# Substitutions in an antibody Fv against a HigA family antidote

The target was an addiction module HigA family antidote from Pseudomonadota.

Target sequence (residues written without a prefix): MSNSLIIKTITEDTTMMHSYPHPGEILKETVFTPLHLSVTDAAERLSMSRVALSRVLNGKAGISPDLALRLEKAGVSTARFWINLQANYDLWLARQHEQPSVRPLQATAA

Starting Fv (heavy chain H: and light chain L:, each numbered sequentially): VH: QVQLVQSGAEVKKPGASVKVSCKAFGYDFLGYGIHWVRQAPGQGLEWVGWIIPQVPYTNYAQKFQGRVTMTRDTSISTAYMELSRLRSDDTAVYYCARDDMQLNKLDIWGQGTMVTVSS VL: DIQMTQSPSSVSASVGDRVTIACRASESIVSFLNWYQQRPGKAPQLLIYAASTLQSGVPSRFSGSGSGTDFTLTINSLQPEDFATYYCQQSKLRPWTFGGGTKLEIK

Predicted starting complex, target first:
């Protein structure tokens, strides 16, 4: 049985509302949708390729520090907000799977 | 000294709206999410939705979509929940609760606001 | 939506007893499971997050275990202040959902 068939069946039955949204979803819903921004025009204004911006808005790429700074310059919140949101999302993703056994690098208090 | 303080109890007629406030103290309001959870008398807890105050970004449980609006005033570190077209089964205590947006937990809760909807 | 089932719905116990409360999720929530305590007339208070991590300030007599779909809250050596209602809650998917609660009463 192929993995693509299993994934397709699971996707059709599953609600995809992760606890914390991808930062690109937040950007899309809070800025692009209300302002009716075209991805092509916004990418030009942000000095990036349309493909790169589209990947962010579709949750396929993260908000880089460079993009966060450009969003701030463009009047869209602060760079620190976008960077923190991305870091929190990346940590959330990492918590979806078990980490291996790790030993302390510092002595614990007795 | 970190706390959330909510507005006082409300009594409303069916069809009316209610707006509950939740004021944050002792922490950076813009750094955390605010969730709203309700509890009907003698019943369990039900998630209503949440807001990320900085942007803002909101998301609501499907059951409340179209009747609930969550807002904030960043100048006074206050979140609001407004529920419209009230009916008797909206009678509940409404809580706000803080989310660090990292650890998937609600670590600080407001004292709750009783909303009573009676004809 | 992920359904959370708690058992038992109530339990009677004495001070000093050990009590175990179970929580089951309708699908895997990994370890995105929180436990709250609610005393009568009060807001819920976080006890445990990430299935087994004690929230700061919570006594060590509380412990959590489990992953996937089956989770347990254990209270060792019950104290008078522990007589309350306990809720599990999944925080993997929105809407966040709660178990039906377990009322812990003095025997």
């Amino acid at each position: 049985m192929s993995n693509s068939l299993i994934i397709k069946t699971i996707t059709e039955d599953t609600t995809m509302m992760h606890s914390y949204p991808h930062p690109g979803e937040i950007l899309k819903e809070t800025v692009f949708t209300p302002l009716h921004l075209s991805v092509t025009d916004a990418a030009e204004r942000l000095s990036m390729s349309r493909v790169a911006l589209s990947r962010v808005l579709n949750g396929k790429a993260g908000i880089s520090p460079d993009l966060a700074l450009r969003l701030e310059k463009a009047g869209v919140s602060t760079a620190r907000f976008w960077i923190n949101l991305q870091a929190n999302y990346d940590l959330w993703l990492a918590r979806q799977h078990e980490q291996p056994s790790v030993r302390p690098l510092q002595a614990t208090a007795a | 000294q970190v706390q959330l303080v909510q507005s006082g109890a409300e009594v409303k007629k069916p069809g009316a709206s209610v707006k509950v406030s939740c004021k944050a103290f002792g922490y950076d309001f813009l750094g955390y999410g605010i969730h709203w959870v309700r509890q009907a008398p003698g019943q369990g807890l039900e998630w209503v939705g949440w807001i990320i105050p900085q942007v803002p970004y909101t998301n609501y449980a499907q059951k409340f979509q179209g009747r609930v609006t969550m807002t904030r005033d960043t100048s006074i570190s206050t979140a609001y929940m407004e529920l419209s077209r009230l009916r008797s089964d909206d009678t509940a205590v409404y809580y706000c609760a803080r989310d660090d947006m990292q650890l998937n937990k609600l670590d600080i809760w407001g004292q709750g606001t009783m909303v009573t909807v009676s004809s | 939506d992920i359904q959370m089932t708690q058992s038992p719905s109530s339990v009677s116990a004495s001070v000093g007893d050990r009590v175990t409360i179970a929580c089951r999720a309708s699908e895997s929530i990994v370890s995105f499971l929180n436990w709250y305590q609610q005393r009568p007339g009060k807001a819920p208070q976080l006890l445990i997050y990430a299935a087994s991590t004690l929230q700061s300030g919570v006594p060590s007599r509380f412990s959590g275990s489990g992953s996937g779909t089956d989770f347990t809250l254990t209270i060792n050596s019950l104290q008078p202040e522990d007589f309350a209602t306990y809720y599990c809650q999944q925080s993997k998917l929105r809407p966040w959902t709660f178990g039906g609660g377990t009322k812990l009463e003095i025997k």

Every structure and binding outcome described here was computed, and none was measured.

## 1. H:N104L and L:L93S

Introduced into the starting Fv, H:N104L and L:L93S produced no net change in predicted binding. In CDR-H3, H:N104 had hydrogen-bonded to the target loop at S19 and Y20. Leucine gave up those bonds and lay against Y20 and W92, while H:W50 and H:D99 lost hold of Y20. In CDR-L3, L:S93 traded contact with H18 for a backbone hydrogen bond to S19. The gains and losses may have cancelled, and the start remained the running best.

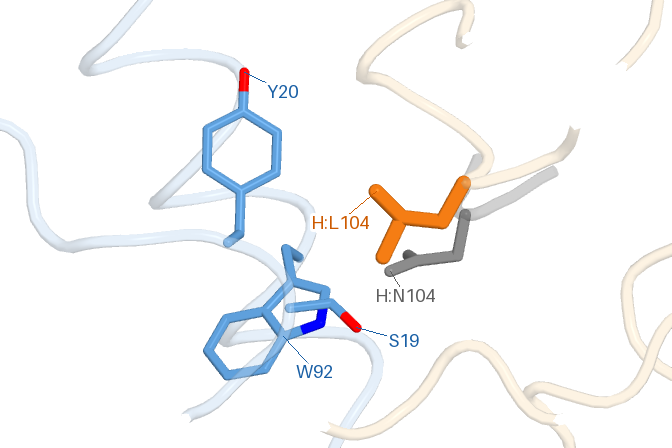
H:N104L is shown near S19, Y20 and W92, with the old side chain gray, the new one orange and the target residues blue. Throughout, dashed lines are the polar contacts of just the one model drawn; only those that persist from model to model count as bonds in the text.

## 2. L:F32W and L:L93K

The prediction for L:F32W with L:L93K was a setback. In CDR-L1, L:F32 had rested against W92, R95 and Q96 on a target helix. Tryptophan added a hydrogen bond to Q96 but lost W92, and at L:93 contact moved from H18 to M17. The larger ring may have fitted the helix less well, although the lysine could equally have been responsible. Neither substitution was kept.

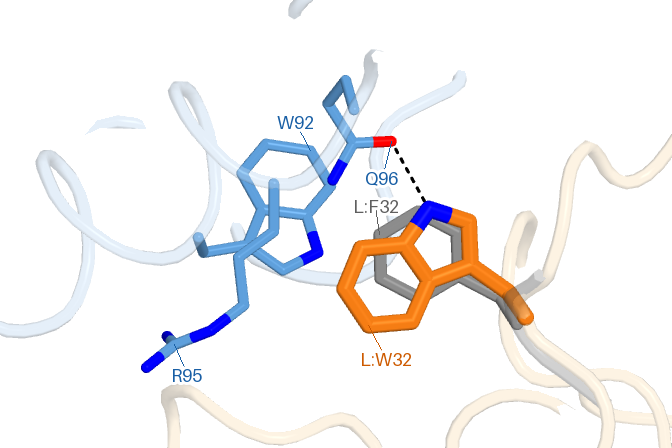
L:F32W is shown with target residues W92, R95 and Q96.

## 3. H:G33A and L:F32Y

The next design combined H:G33A and L:F32Y, and its computed affinity was neither raised nor lowered. Position H:33, in CDR-H1, made no consistent contact with the target as either glycine or alanine. L:Y32 touched Q96 and hydrogen-bonded to it, but no longer covered W92 or R95. New polar contacts, including one from H:Q102 to N88, perhaps offset the lost packing. The running best was unchanged.

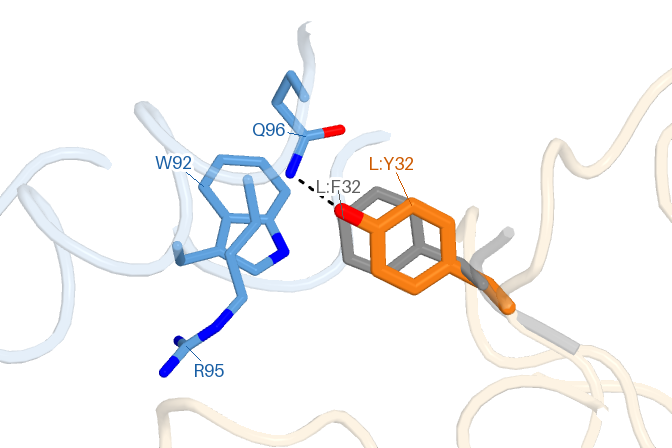
L:F32Y is shown beside target residues W92, R95 and Q96.

## 4. H:V55S and H:M101D

Predicted affinity after H:V55S and H:M101D stood far below that of the running best. In CDR-H2, H:V55 had sat against I26, T30 and F81, a largely nonpolar helical patch, while the backbone of H:M101 in CDR-H3 had bonded to N88. The variant could not be placed reliably on the target, so its contacts were unknown. Removing hydrophobic surface and placing a charge at the interface were both plausible costs. The pair was discarded.

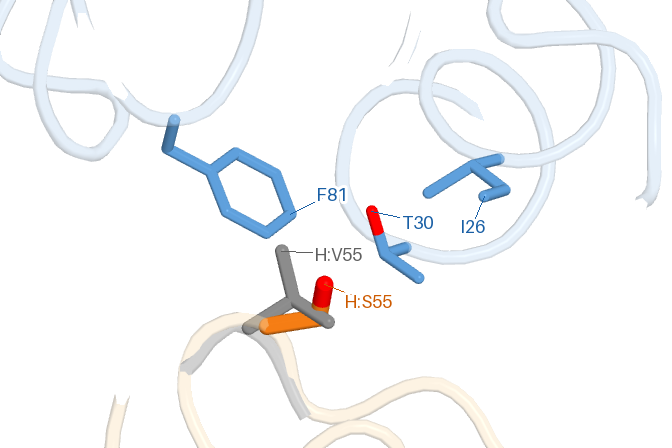
H:V55S is shown with target residues I26, T30 and F81.

## 5. L:K92R

The L:K92R variant's modelled affinity rose above the running best. This CDR-L3 residue retained its backbone hydrogen bonds to S19 and gained a hydrogen bond to Q96. Arginine reaches slightly farther than lysine and offers more hydrogen-bond donors, which probably let it engage the helix while its backbone still held the loop. Because the substitution was made alone, the gain could be assigned to it, and L:K92R was carried forward.

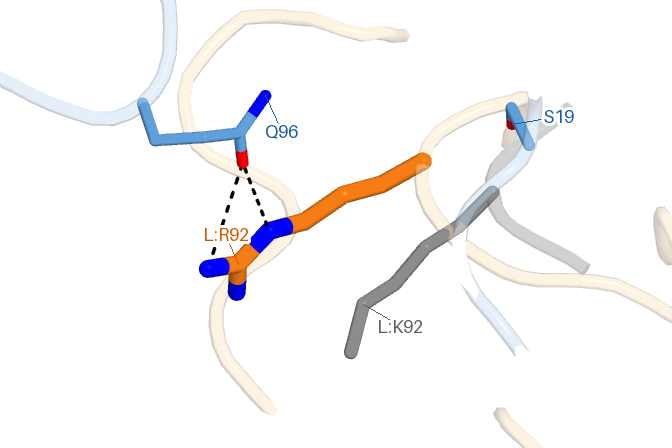
L:K92R is shown with target residues S19 and Q96.

## 6. H:N104H and L:W96F

In the presence of H:N104H and L:W96F, predicted binding was diminished. Histidine stayed against S19 and Y20 and bonded to the S19 backbone. In CDR-L3, L:F96 still touched S19 but, lacking the indole NH of tryptophan, lost the hydrogen bond to it. Contacts from H:W50 to Y20 and from H:I52 to F81 also disappeared. The missing donor was one possible cause, though the histidine could not be excluded. Both were dropped.

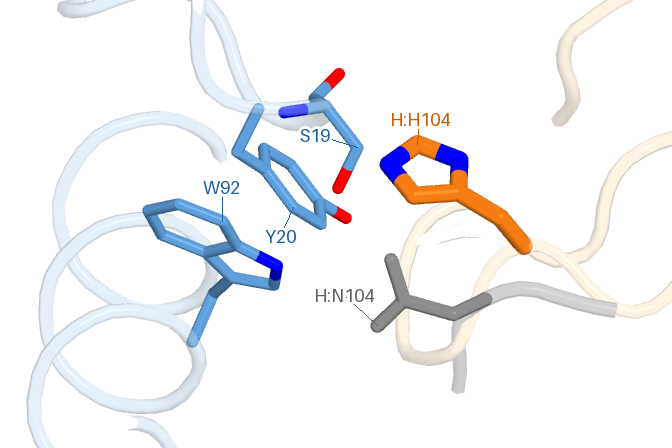
H:N104H is shown near target residues S19, Y20 and W92.

## 7. H:N104M

Introduced into the running best, H:N104M left expected binding about the same. Methionine replaced the hydrogen bonds of asparagine with packing against S19 and Y20. As in design 1, H:W50 and H:D99 let go of Y20 while the H:M101 backbone bonded to it. This suggested that the loop could accept either a polar or a nonpolar partner at H:104. The methionine was not retained.

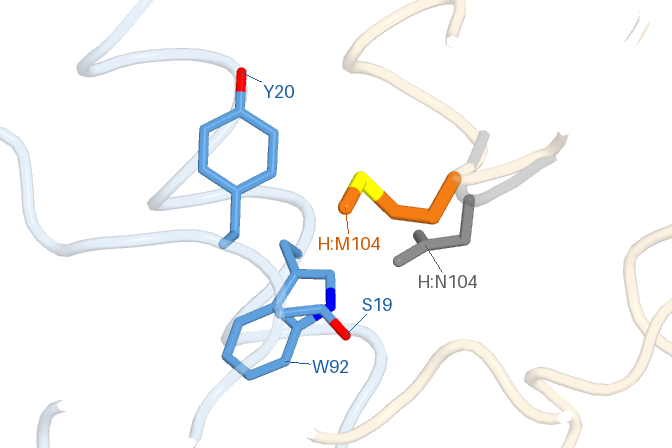
H:N104M is shown with target residues S19, Y20 and W92.

## 8. H:Q102E and H:N104I

Together, H:Q102E and H:N104I amounted to a predicted improvement. H:Q102 had reached R95 through a backbone hydrogen bond, whereas the negatively charged glutamate formed a salt bridge with it. H:I104 lay against Y20 without the hydrogen bonds of asparagine. Nearby, H:L103 came into contact with R95, and L:V30 with Q96. Charge pairing and closer packing along the helix may both have helped, but neither substitution was tested alone. Both entered the running best.

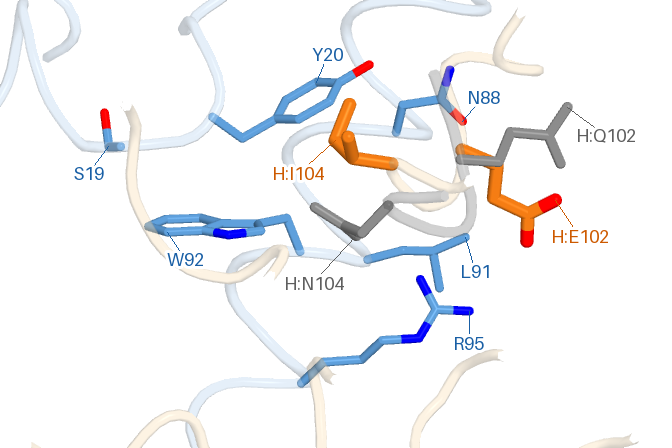
H:Q102E and H:N104I are shown among target residues S19, Y20, N88, L91, W92 and R95.

## 9. H:E102D

With H:E102D, computed affinity was neither raised nor lowered relative to the running best. Aspartate, one methylene shorter, lost the salt bridge to R95 and only grazed Y20 and W92. Its neighbours exchanged partners, with H:L103 moving to Y20 and H:I104 to R95. Either this rearrangement compensated or the salt bridge had contributed little. Glutamate stayed in place.

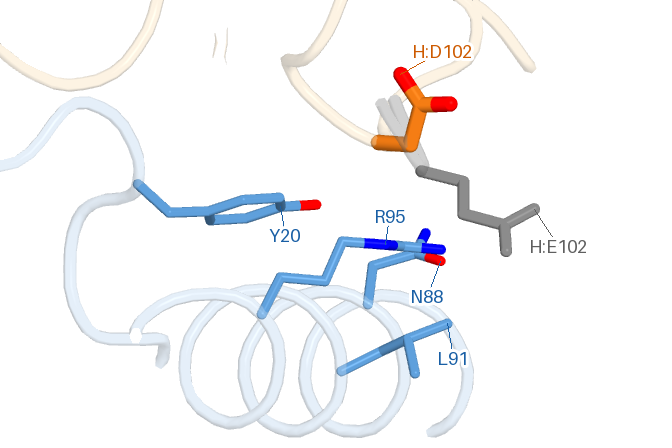
H:E102D is shown with target residues Y20, N88, L91 and R95.

## 10. H:V55M and L:R94Y

Modelled affinity after H:V55M and L:R94Y stood above that of the running best. Methionine met T30, F81 and W82, as valine had by this stage. In CDR-L3, L:R94 had made several hydrogen bonds along M17 to S19 and a salt bridge with E25. Tyrosine kept the backbone pairing with H18 and lay along H18, S19 and Y20. Elsewhere, H:I104 gained W92 and L:I2 gained M17, while H:E102 exchanged its salt bridge for a backbone bond to R95.

A predicted gain despite the lost salt bridges suggested that fit mattered more here than charge pairing. It could have come from the longer methionine, the aromatic ring or both, and the two were carried forward.

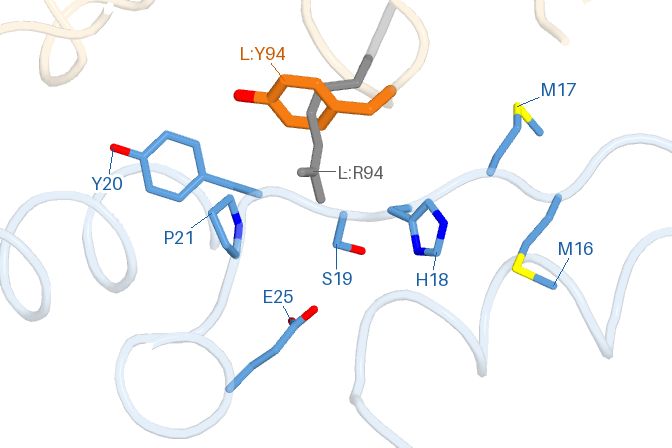
L:R94Y is shown with target residues M16 to P21 and E25.

## 11. L:F32Y and L:L93W

The predicted affinity of the variant with L:F32Y and L:L93W sank below the running best. L:Y32 hydrogen-bonded to Q96 and the W92 backbone, while L:R92 lost its own bond to W92. L:W93 spread over I10, M17, H18 and S19, where leucine had touched only M17. These broader contacts did not explain the loss. Since L:F32Y had been part of a neutral pair in design 3, the bulky tryptophan was the likelier cause, although the background had changed. Neither was kept.

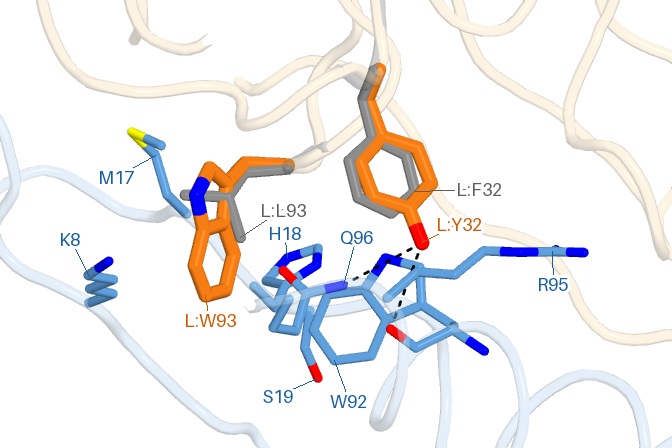
L:L93W and L:F32Y are shown with target residues K8, M17, H18, S19, W92, R95 and Q96.

## 12. H:M55V and H:I104R

In the presence of H:M55V and H:I104R, binding appeared diminished in the prediction. The restored valine still met T30, F81 and W82, and also reached I26. H:R104 bonded to the S19 backbone and kept Y20, but lost the contact isoleucine had made with W92. L:Y94 lost its backbone pairing with H18. A charged group may have suited this aromatic surface poorly, though removing the methionine could also have mattered. The running best stood.

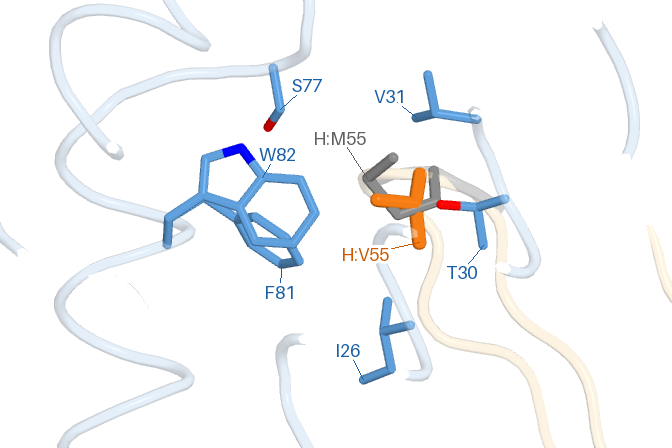
H:M55V is shown among target residues I26, T30, V31, S77, F81 and W82.

## 13. L:R92K and L:Y94R

Introduced into the running best, L:R92K and L:Y94R produced a loss in computed binding. Both restored starting residues. Lysine lacked the hydrogen bond to Q96, and L:R94 leaned on M17 and P21 instead of lying along H18 to Y20. H:I104 lost W92, and the returning salt bridge from H:E102 to R95 was evidently not enough to compensate. The result agreed with designs 5 and 10, and neither reversion was retained.

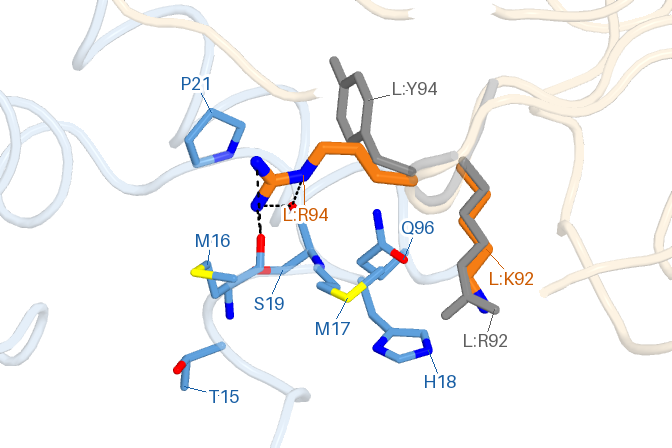
L:Y94R and L:R92K are shown with target residues T15 to S19, P21 and Q96.

## 14. H:Y57L and L:L93V

The prediction for H:Y57L with L:L93V was a large setback. In CDR-H2, H:Y57 had spanned P21 in the target loop and I26 and T30 in the following helix. Leucine kept only I26 of these and touched L5, while L:V93 had no lasting contact with the target. The Fv shifted position, and H:W50 lost P21. The tyrosine ring may have helped set the binding orientation, although this pair could not isolate its role. Both substitutions were discarded.

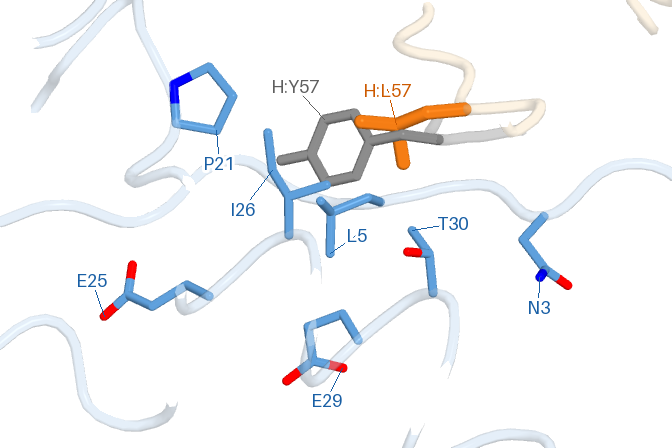
H:Y57L is shown with target residues N3, L5, P21, E25, I26, E29 and T30.

## 15. H:Y57I

With H:Y57I alone, predicted affinity was greatly lowered relative to the running best. Isoleucine held I26 but reached neither P21 nor T30. The Fv again moved on the target, with H:I52 losing F81 and H:M55 losing T30. A change at H:57 was therefore sufficient for a large predicted loss, probably because a smaller aliphatic side chain could not bridge loop and helix as the flat ring had. Tyrosine was retained.

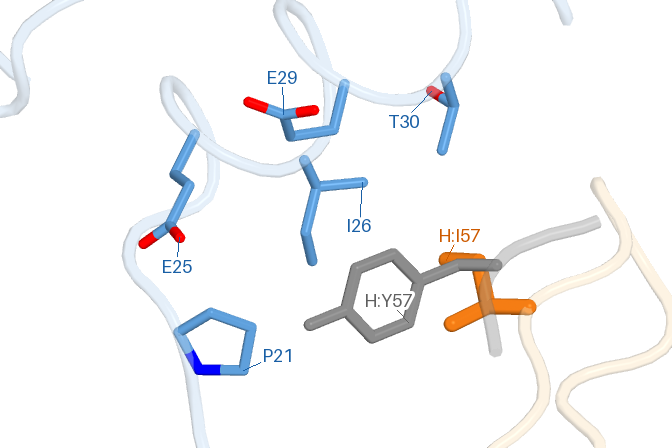
H:Y57I is shown with target residues P21, E25, I26, E29 and T30.

## The best design and what the predictions favored

Design 10 was the best overall. It carried H:V55M, H:Q102E, H:N104I, L:K92R and L:R94Y, had a confidently modelled interface, and was predicted to bind far better than the start.

Final sequence: VH: QVQLVQSGAEVKKPGASVKVSCKAFGYDFLGYGIHWVRQAPGQGLEWVGWIIPQMPYTNYAQKFQGRVTMTRDTSISTAYMELSRLRSDDTAVYYCARDDMELIKLDIWGQGTMVTVSS VL: DIQMTQSPSSVSASVGDRVTIACRASESIVSFLNWYQQRPGKAPQLLIYAASTLQSGVPSRFSGSGSGTDFTLTINSLQPEDFATYYCQQSRLYPWTFGGGTKLEIK

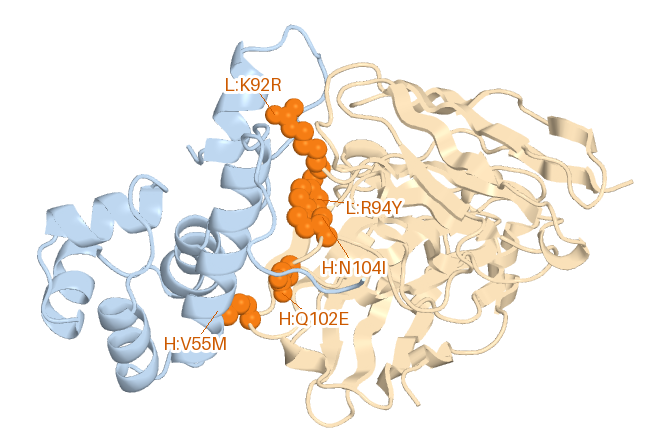
The whole final complex is shown with the target pale blue, the binder pale orange and the side chains that differ from the start as orange spheres.

On the target surface formed by P21, I26, T30, F81 and W82, the predictions favored hydrophobic cover from CDR-H2. The clearest preference was for tyrosine at H:57, accompanied by H:W50, H:I52 and a nonpolar residue at H:55, which was methionine in the best design.

Along the helix bearing W92, R95 and Q96, they favored arginine at L:92 to bond with Q96, and no design replacing L:F32 did better. Glutamate and aspartate fared alike at H:102, and a salt bridge to R95 was not required. Along the loop from M17 to Y20, the favored combination joined backbone hydrogen bonds with packing from leucine at L:93, tyrosine at L:94 and isoleucine at H:104.

The predictions argued most strongly against branched aliphatic residues at H:57 and against serine at H:55 combined with aspartate at H:101. Histidine or arginine at H:104, lysine or tryptophan at L:93, tryptophan at L:32 and phenylalanine at L:96 were also disfavored, though each was seen only alongside another substitution.